Interviewer: The target is a DUF7344 domain-containing protein from Halobacteria: MVALKTVFELLENERRRYALYYLYERDGPVPIEDVVETVERWETDGDGRVLDDGSFEEIALELQHRHLPRSAEVEFVQYDPSQNVVQINGSPPEFDAFVTIAKLLESPDD

The starting nanobody, numbered sequentially along its chain, is: QVQLVESGGGLVQVGGSLRLSCVVSGSTISRALLGWYRQAPGKRREMVADILSRGDTVYAGSVKGRFTISRDNAKKTSYLQMNNVKPEDTGVYYCRLLRRKTYWGQGTQVTVSS

The two are predicted to dock like this:
Amino acid sequence: MVALKTVFELLENERRRYALYYLYERDGPVPIEDVVETVERWETDGDGRVLDDGSFEEIALELQHRHLPRSAEVEFVQYDPSQNVVQINGSPPEFDAFVTIAKLLESPDD
Amino acid sequence: QVQLVESGGGLVQVGGSLRLSCVVSGSTISRALLGWYRQAPGKRREMVADILSRGDTVYAGSVKGRFTISRDNAKKTSYLQMNNVKPEDTGVYYCRLLRRKTYWGQGTQVTVSS
Repeated sequence: MVALKTVFELLENERRRYALYYLYERDGPVPIEDVVETVERWETDGDGRVLDDGSFEEIALELQHRHLPRSAEVEFVQYDPSQNVVQINGSPPEFDAFVTIAKLLESPDD
Repeated sequence: QVQLVESGGGLVQVGGSLRLSCVVSGSTISRALLGWYRQAPGKRREMVADILSRGDTVYAGSVKGRFTISRDNAKKTSYLQMNNVKPEDTGVYYCRLLRRKTYWGQGTQVTVSS
């Protein structure tokens, strides 16, 4: 269903793949603000750390205008900006395999 | 309670201009992403423009060069200046605030007549 090149392109950008790691482990639609908060925490190496409020809006902007629209070009990522939600549903085995291994190796939540 | 109240909508002729305002109460807008979205009849709500607290902006391709988003953080207000409007700009325009949660206004109607 999805070409391997497409999977690599989805996972190539750190911020985009952090969003996809989080969405992969959730059932059903996820509010954008939850994705942003998690990505913000993982980018700041957030082992019990206080989050910087300034990064939230910047991550939100980039996710909403670049990474989520790009990710939603595949059928198994659904981004609904009108309801401000996003989900992964029905991902193919090649995506499942790579996202699982990538998150394990990268360990964004330490 | 966070509330967003849009104003400035109405009827505008093709090629004309209109300025929308959104006043936020119940929250600071410092470090908040402010935006404008719109929904035409029978279509999904779509992004028009977003603006960071420091002023950086993003526009939908269909409005780039015609619309300008701005903000006045002291007045807790977002503005959308709509110039050279087209019939496809007709719809309900919604203000959005994203600051740890997403908040929407109730919308203001913009109708572009020929």

Designer: Every structure and binding outcome here is computed, and none is measured.

Interviewer: What happens with L52I? The binder's Leu52, in CDR2, lies against target Glu57, Glu58 and Leu61.

Designer: Predicted affinity rises sharply, and this becomes the working design. Ile52 touches the same three residues, while binder Leu98 gains target Glu33 and binder Asp50 loses target Leu61. Branching nearer the backbone may fit this helix better, though the contacts alone don't explain so large a gain.

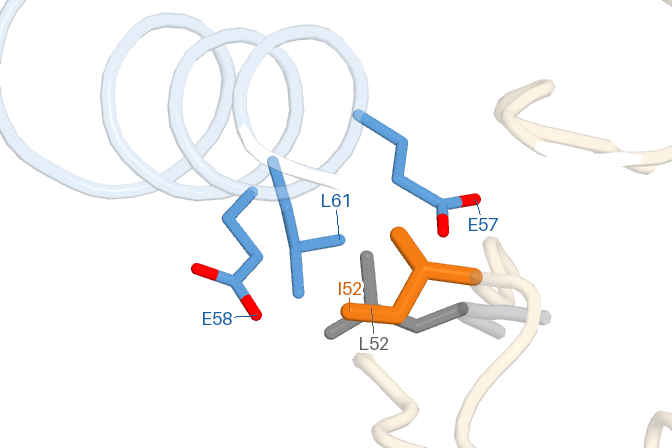
L52I beside target Glu57, Glu58 and Leu61, with the old side chain gray, the new one orange and target residues blue. Each close-up shows one of several predicted models, with close polar atoms joined by dashes; the description keeps to bonds found in a majority of the models.

Interviewer: And V58Y? Val58, also in CDR2, rests on target Leu61 and His65.

Designer: Predicted binding is essentially unchanged, so valine stays. Tyrosine keeps His65 but gives up Leu61, perhaps an even trade.

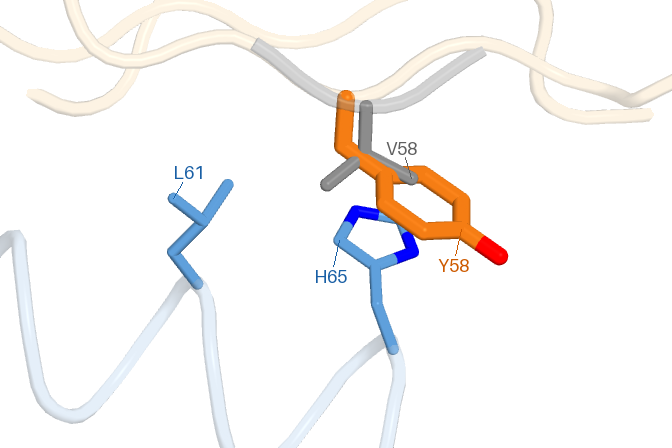
V58Y with target Leu61 and His65.

Interviewer: Suppose V58Y comes with R31E. Arg31, in CDR1, only grazes target Asp53, Gly54, Phe56 and Glu57.

Designer: The calculation shows no real preference, and neither is kept. Glu31 just brushes Glu57, and Tyr58 again touches His65. Reversing the charge seems to cost little where contact is so light.

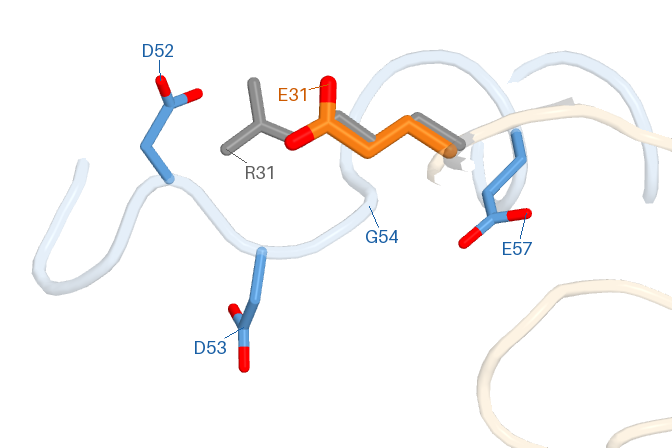
R31E with target Asp52, Asp53, Gly54 and Glu57.

Interviewer: What about V58Y with R96G? Arg96, in CDR3, hydrogen-bonds to target Gln64 and Asn84.

Designer: That pair is strongly disfavored by the calculation and is dropped. No reliable binding arrangement emerges. Since V58Y alone is neutral, the likely cause is glycine, which removes both side-chain hydrogen bonds and may loosen the loop.

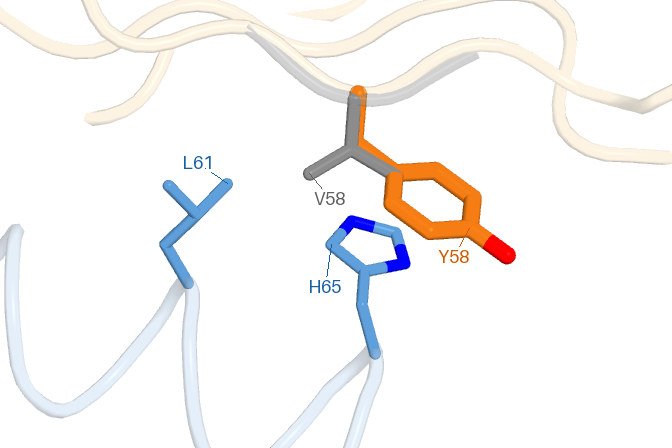
V58Y with target Leu61 and His65.

Interviewer: And V58Y with T102I? Thr102, in CDR3, hydrogen-bonds to target Glu33 and Asn84.

Designer: Predicted binding is improved, and both mutations enter the working design. Ile102 loses those bonds but sits against Ile32, Glu33 and Asn84 of the target. Binder Arg44 and Leu98 also gain contact with target Ser82 and Phe56, respectively. With V58Y neutral alone, the gain probably comes from isoleucine reaching the nonpolar Ile32.

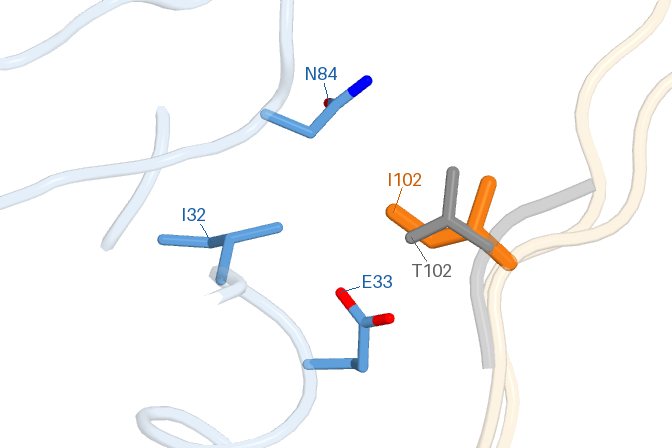
T102I with target Ile32, Glu33 and Asn84.

Interviewer: How does L33S with Y58W fare? Leu33, in CDR1, covers target Ala60 and Leu61, and Tyr58 touches target His65.

Designer: Predicted affinity falls steeply, so both are discarded. The complex has no dependable modelled structure. Serine may leave a hydrophobic patch uncovered, or tryptophan may crowd its site, but this variant cannot separate the two.

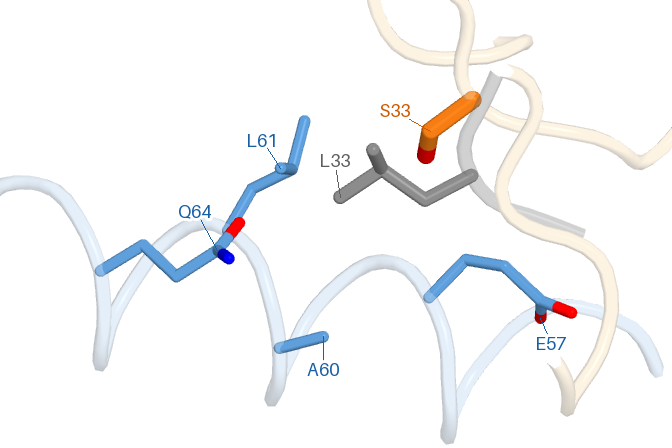
L33S with target Glu57, Ala60, Leu61 and Gln64.

Interviewer: What of S30A with D56N? Ser30, in CDR1, has no steady target contact, and Asp56, in CDR2, skims target Leu61.

Designer: Predicted binding stays about level, and the working design stands. Ala30 remains uninvolved and Asn56 still skims Leu61, though binder Arg31 gains a hydrogen bond to the backbone of target Asp53. Both mutated positions seem too peripheral for mild changes to matter.

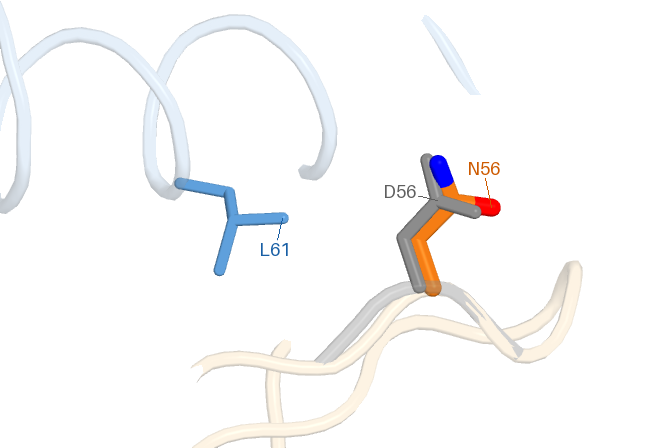
D56N with target Leu61.

Interviewer: Take L33Y with D56Y, replacing the leucine on target Ala60 and Leu61 and the aspartate near Leu61.

Designer: Predicted binding is reduced, and neither is adopted. Tyr33 keeps both contacts and adds hydrogen bonds to target Gln64 and His65, while Tyr56 hardly reaches Leu61. Binder Leu98 loses target Glu33. Those new bonds may not repay the cost of accommodating a ring, though either mutation could be responsible.

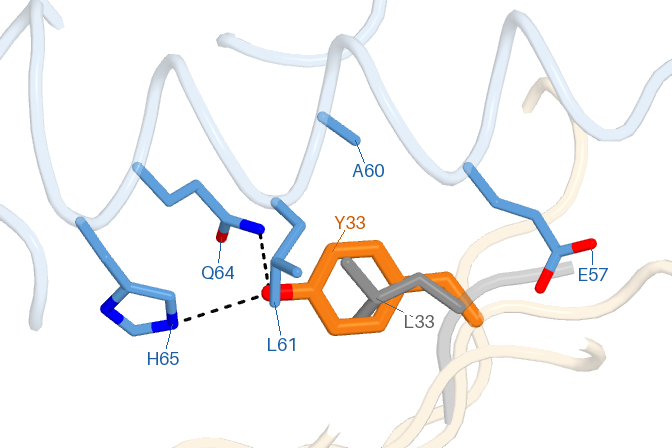
L33Y with target Glu57, Ala60, Leu61, Gln64 and His65.

Interviewer: What about I52L with I102V? Ile52 meets target Glu57, Glu58 and Leu61, and Ile102 meets target Ile32, Glu33 and Asn84.

Designer: The calculation heavily disfavors this, so both isoleucines stay. Leu52 has the same partners, but Val102 retains only Asn84, and binder Leu98 loses Glu33. Undoing the earlier gain at 52 probably hurts, and valine's shorter reach may add to it.

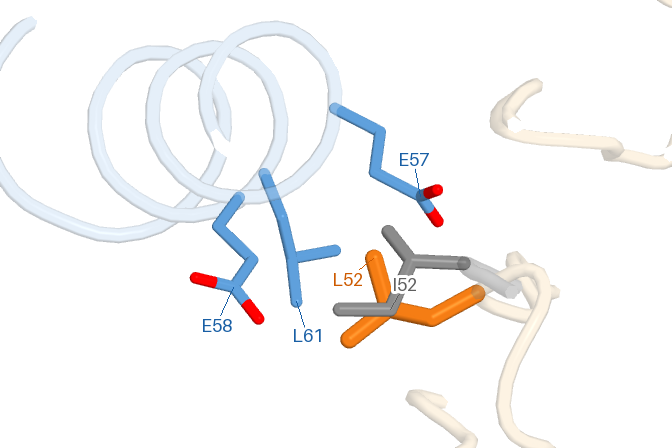
I52L with target Glu57, Glu58 and Leu61.

Interviewer: And Y58L alone, replacing the ring against target His65?

Designer: Predicted affinity falls a long way, and tyrosine remains. Leu58 touches target Leu61 and His65, just as valine did, while binder Ile52 loses target Glu58. Leucine's shape may disturb its neighbor, but the contacts don't fully account for the drop.

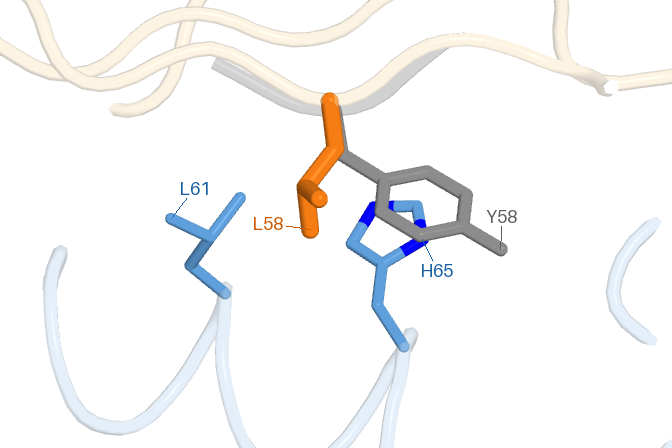
Y58L with target Leu61 and His65.

Interviewer: What if Y58L is joined by L33R, at the leucine covering target Ala60 and Leu61?

Designer: Predicted binding is greatly reduced, and the pair is set aside. No trustworthy pose is found. A long, charged side chain plausibly suits that nonpolar patch poorly, but Y58L is already costly alone, so arginine's share is unclear.

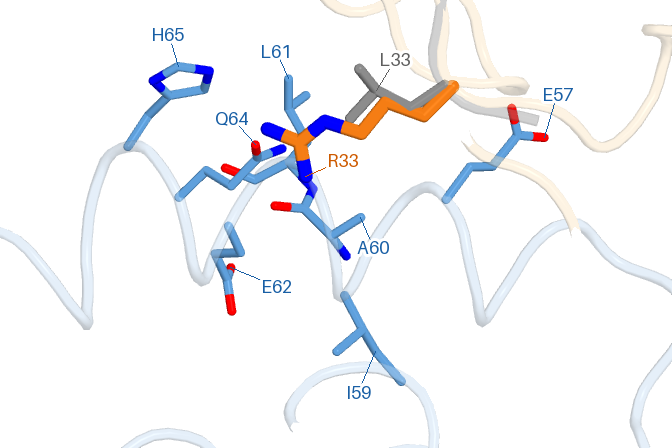
L33R laid onto the earlier design's pose, with target Glu57, Ile59, Ala60, Leu61, Glu62, Gln64 and His65.

Interviewer: How about A32W with Y58N? Ala32, in CDR1, lightly touches target Glu57, and Tyr58 leans on target His65.

Designer: This is strongly disfavored by the calculation and goes no further. Trp32 reaches target Phe56 and forms a backbone hydrogen bond with Glu57, and Asn58 keeps His65. However, binder Leu98 loses Phe56 and Ile52 loses target Glu58. Tryptophan may displace useful packing, or asparagine may cover His65 poorly.

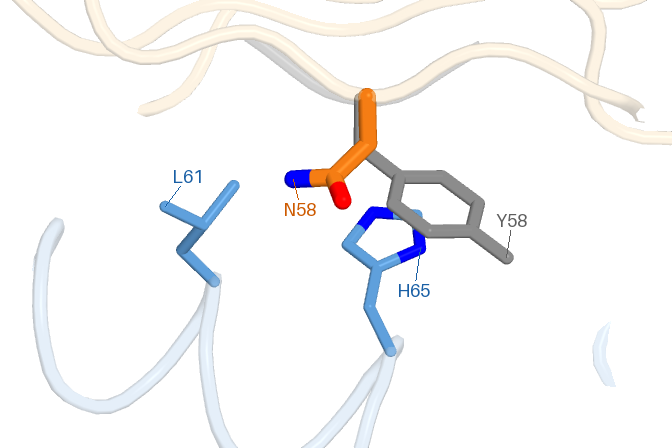
Y58N with target Leu61 and His65.

Interviewer: And L33W by itself, at the contact with target Ala60 and Leu61?

Designer: Predicted affinity drops sharply, so leucine stays. The model yields no convincing complex. This single mutation suggests that being hydrophobic is insufficient here, and that tryptophan is too bulky to lie against the helix.

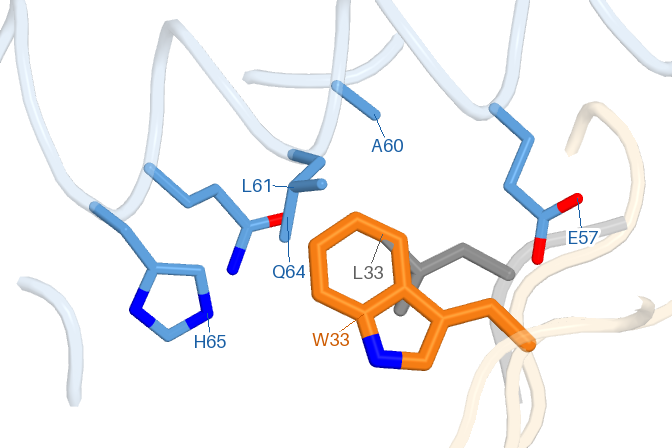
L33W with target Glu57, Ala60, Leu61, Gln64 and His65.

Interviewer: What does D56E do, given that binder Asp56 scarcely reaches target Leu61?

Designer: Predicted binding is much the same, and aspartate is retained. The longer glutamate does settle against Leu61, but this extra contact at the rim appears to be worth little.

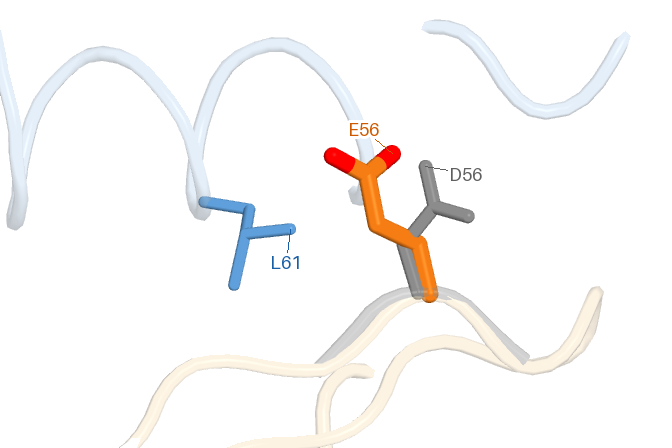
D56E with target Leu61.

Interviewer: Consider R31K with Y58L. In the working design, Arg31 forms a salt bridge with target Glu40, and Tyr58 touches target His65.

Designer: Predicted binding is much reduced, and neither carries forward. Lys31 trades the bridge for contact with target Gly54. Leu58 meets Leu61 and His65, and binder Ile52 again loses target Glu58. Y58L could explain the decline alone, so we learn little about lysine.

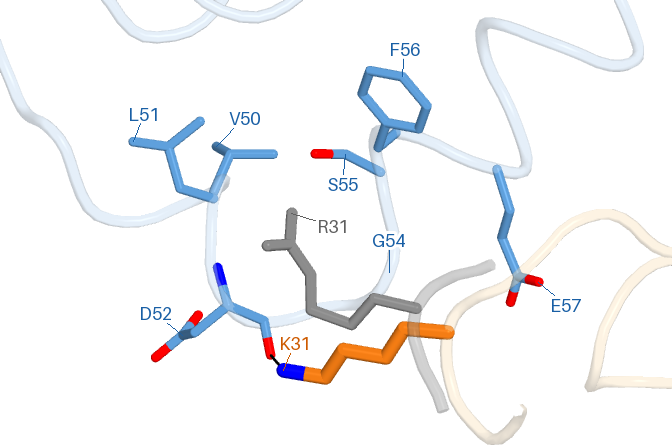
R31K with target Val50, Leu51, Asp52, Gly54, Ser55, Phe56 and Glu57.

Interviewer: And R31N with L98F? Arg31 has that bridge to target Glu40, while Leu98, in CDR3, touches target Glu33 and Phe56.

Designer: The calculation favors this pair, and both join the working design. Asn31 nestles against target Gly54 and Phe56 and hydrogen-bonds to the backbone of Phe56 and Glu57. Phe98 spans target Ile32, Glu33, Val36, Phe56, Ala60 and Gln64. The ring plausibly fills a largely nonpolar hollow between helices, while asparagine's short amide suits the exposed backbone. Neither is tested alone, so the credit cannot be divided.

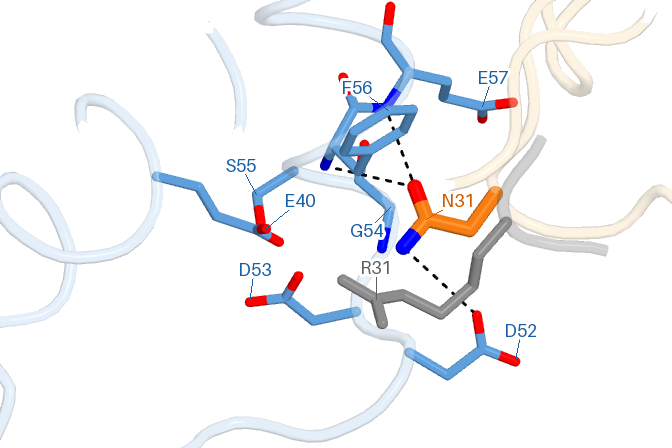
R31N with target Glu40, Asp52, Asp53, Gly54, Ser55, Phe56 and Glu57.

Interviewer: What about F98V with R99N? Phe98 occupies that hollow, and its CDR3 neighbor Arg99 brushes target Asp52 and Phe56.

Designer: Predicted affinity falls, and both are left out. Val98 keeps only Phe56, which Asn99 just grazes, and binder Ile102 loses a backbone hydrogen bond to target Glu33. Emptying the hollow is the likelier cause, although losing a positive charge near an acidic surface may contribute.

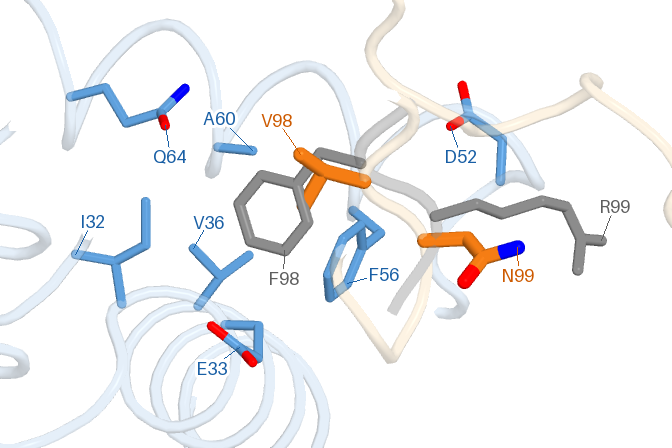
F98V and R99N with target Ile32, Glu33, Val36, Asp52, Phe56, Ala60 and Gln64.

Interviewer: Which design comes out best overall?

Designer: The one carrying R31N, L52I, V58Y, L98F and T102I. Its predicted binding is far better than the starting nanobody's, and its interface is modelled with confidence.

Its sequence is: QVQLVESGGGLVQVGGSLRLSCVVSGSTISNALLGWYRQAPGKRREMVADIISRGDTYYAGSVKGRFTISRDNAKKTSYLQMNNVKPEDTGVYYCRLFRRKIYWGQGTQVTVSS

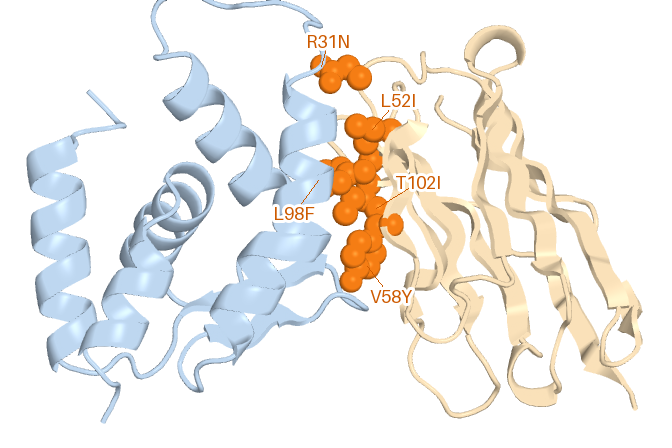
The final complex, with the target pale blue, the binder pale orange and side chains that differ from the start as orange spheres.

Interviewer: So what does this target want from a binder?

Designer: The predictions favor closely fitted hydrophobic side chains against its helices: Leu33 on target Ala60 and Leu61, Ile52 on target Glu57 and Leu61, Phe98 between target Ile32, Val36 and Phe56, and Ile102 beside target Ile32. At binder position 58, tyrosine against target His65 fares about as well as valine.

Polar contacts surround that core in the model. Binder Arg96 bonds to target Gln64 and Asn84, and Asn31 to the backbone of target Phe56 and Glu57. Binder Ser53 and Asp50 hydrogen-bond to target Glu57 and His65, while Arg44 and Arg54 pair with target Asp80 and Glu58, although those four positions are untested.

The predictions argue against tryptophan at binder position 33, leucine at 52 or 58, and glycine at 96. Less certainly, because the mutations come in pairs, they discourage serine, tyrosine or arginine at 33, tryptophan at 32, and valine at 98 or 102. Mild changes at 30 and 56 make little computed difference.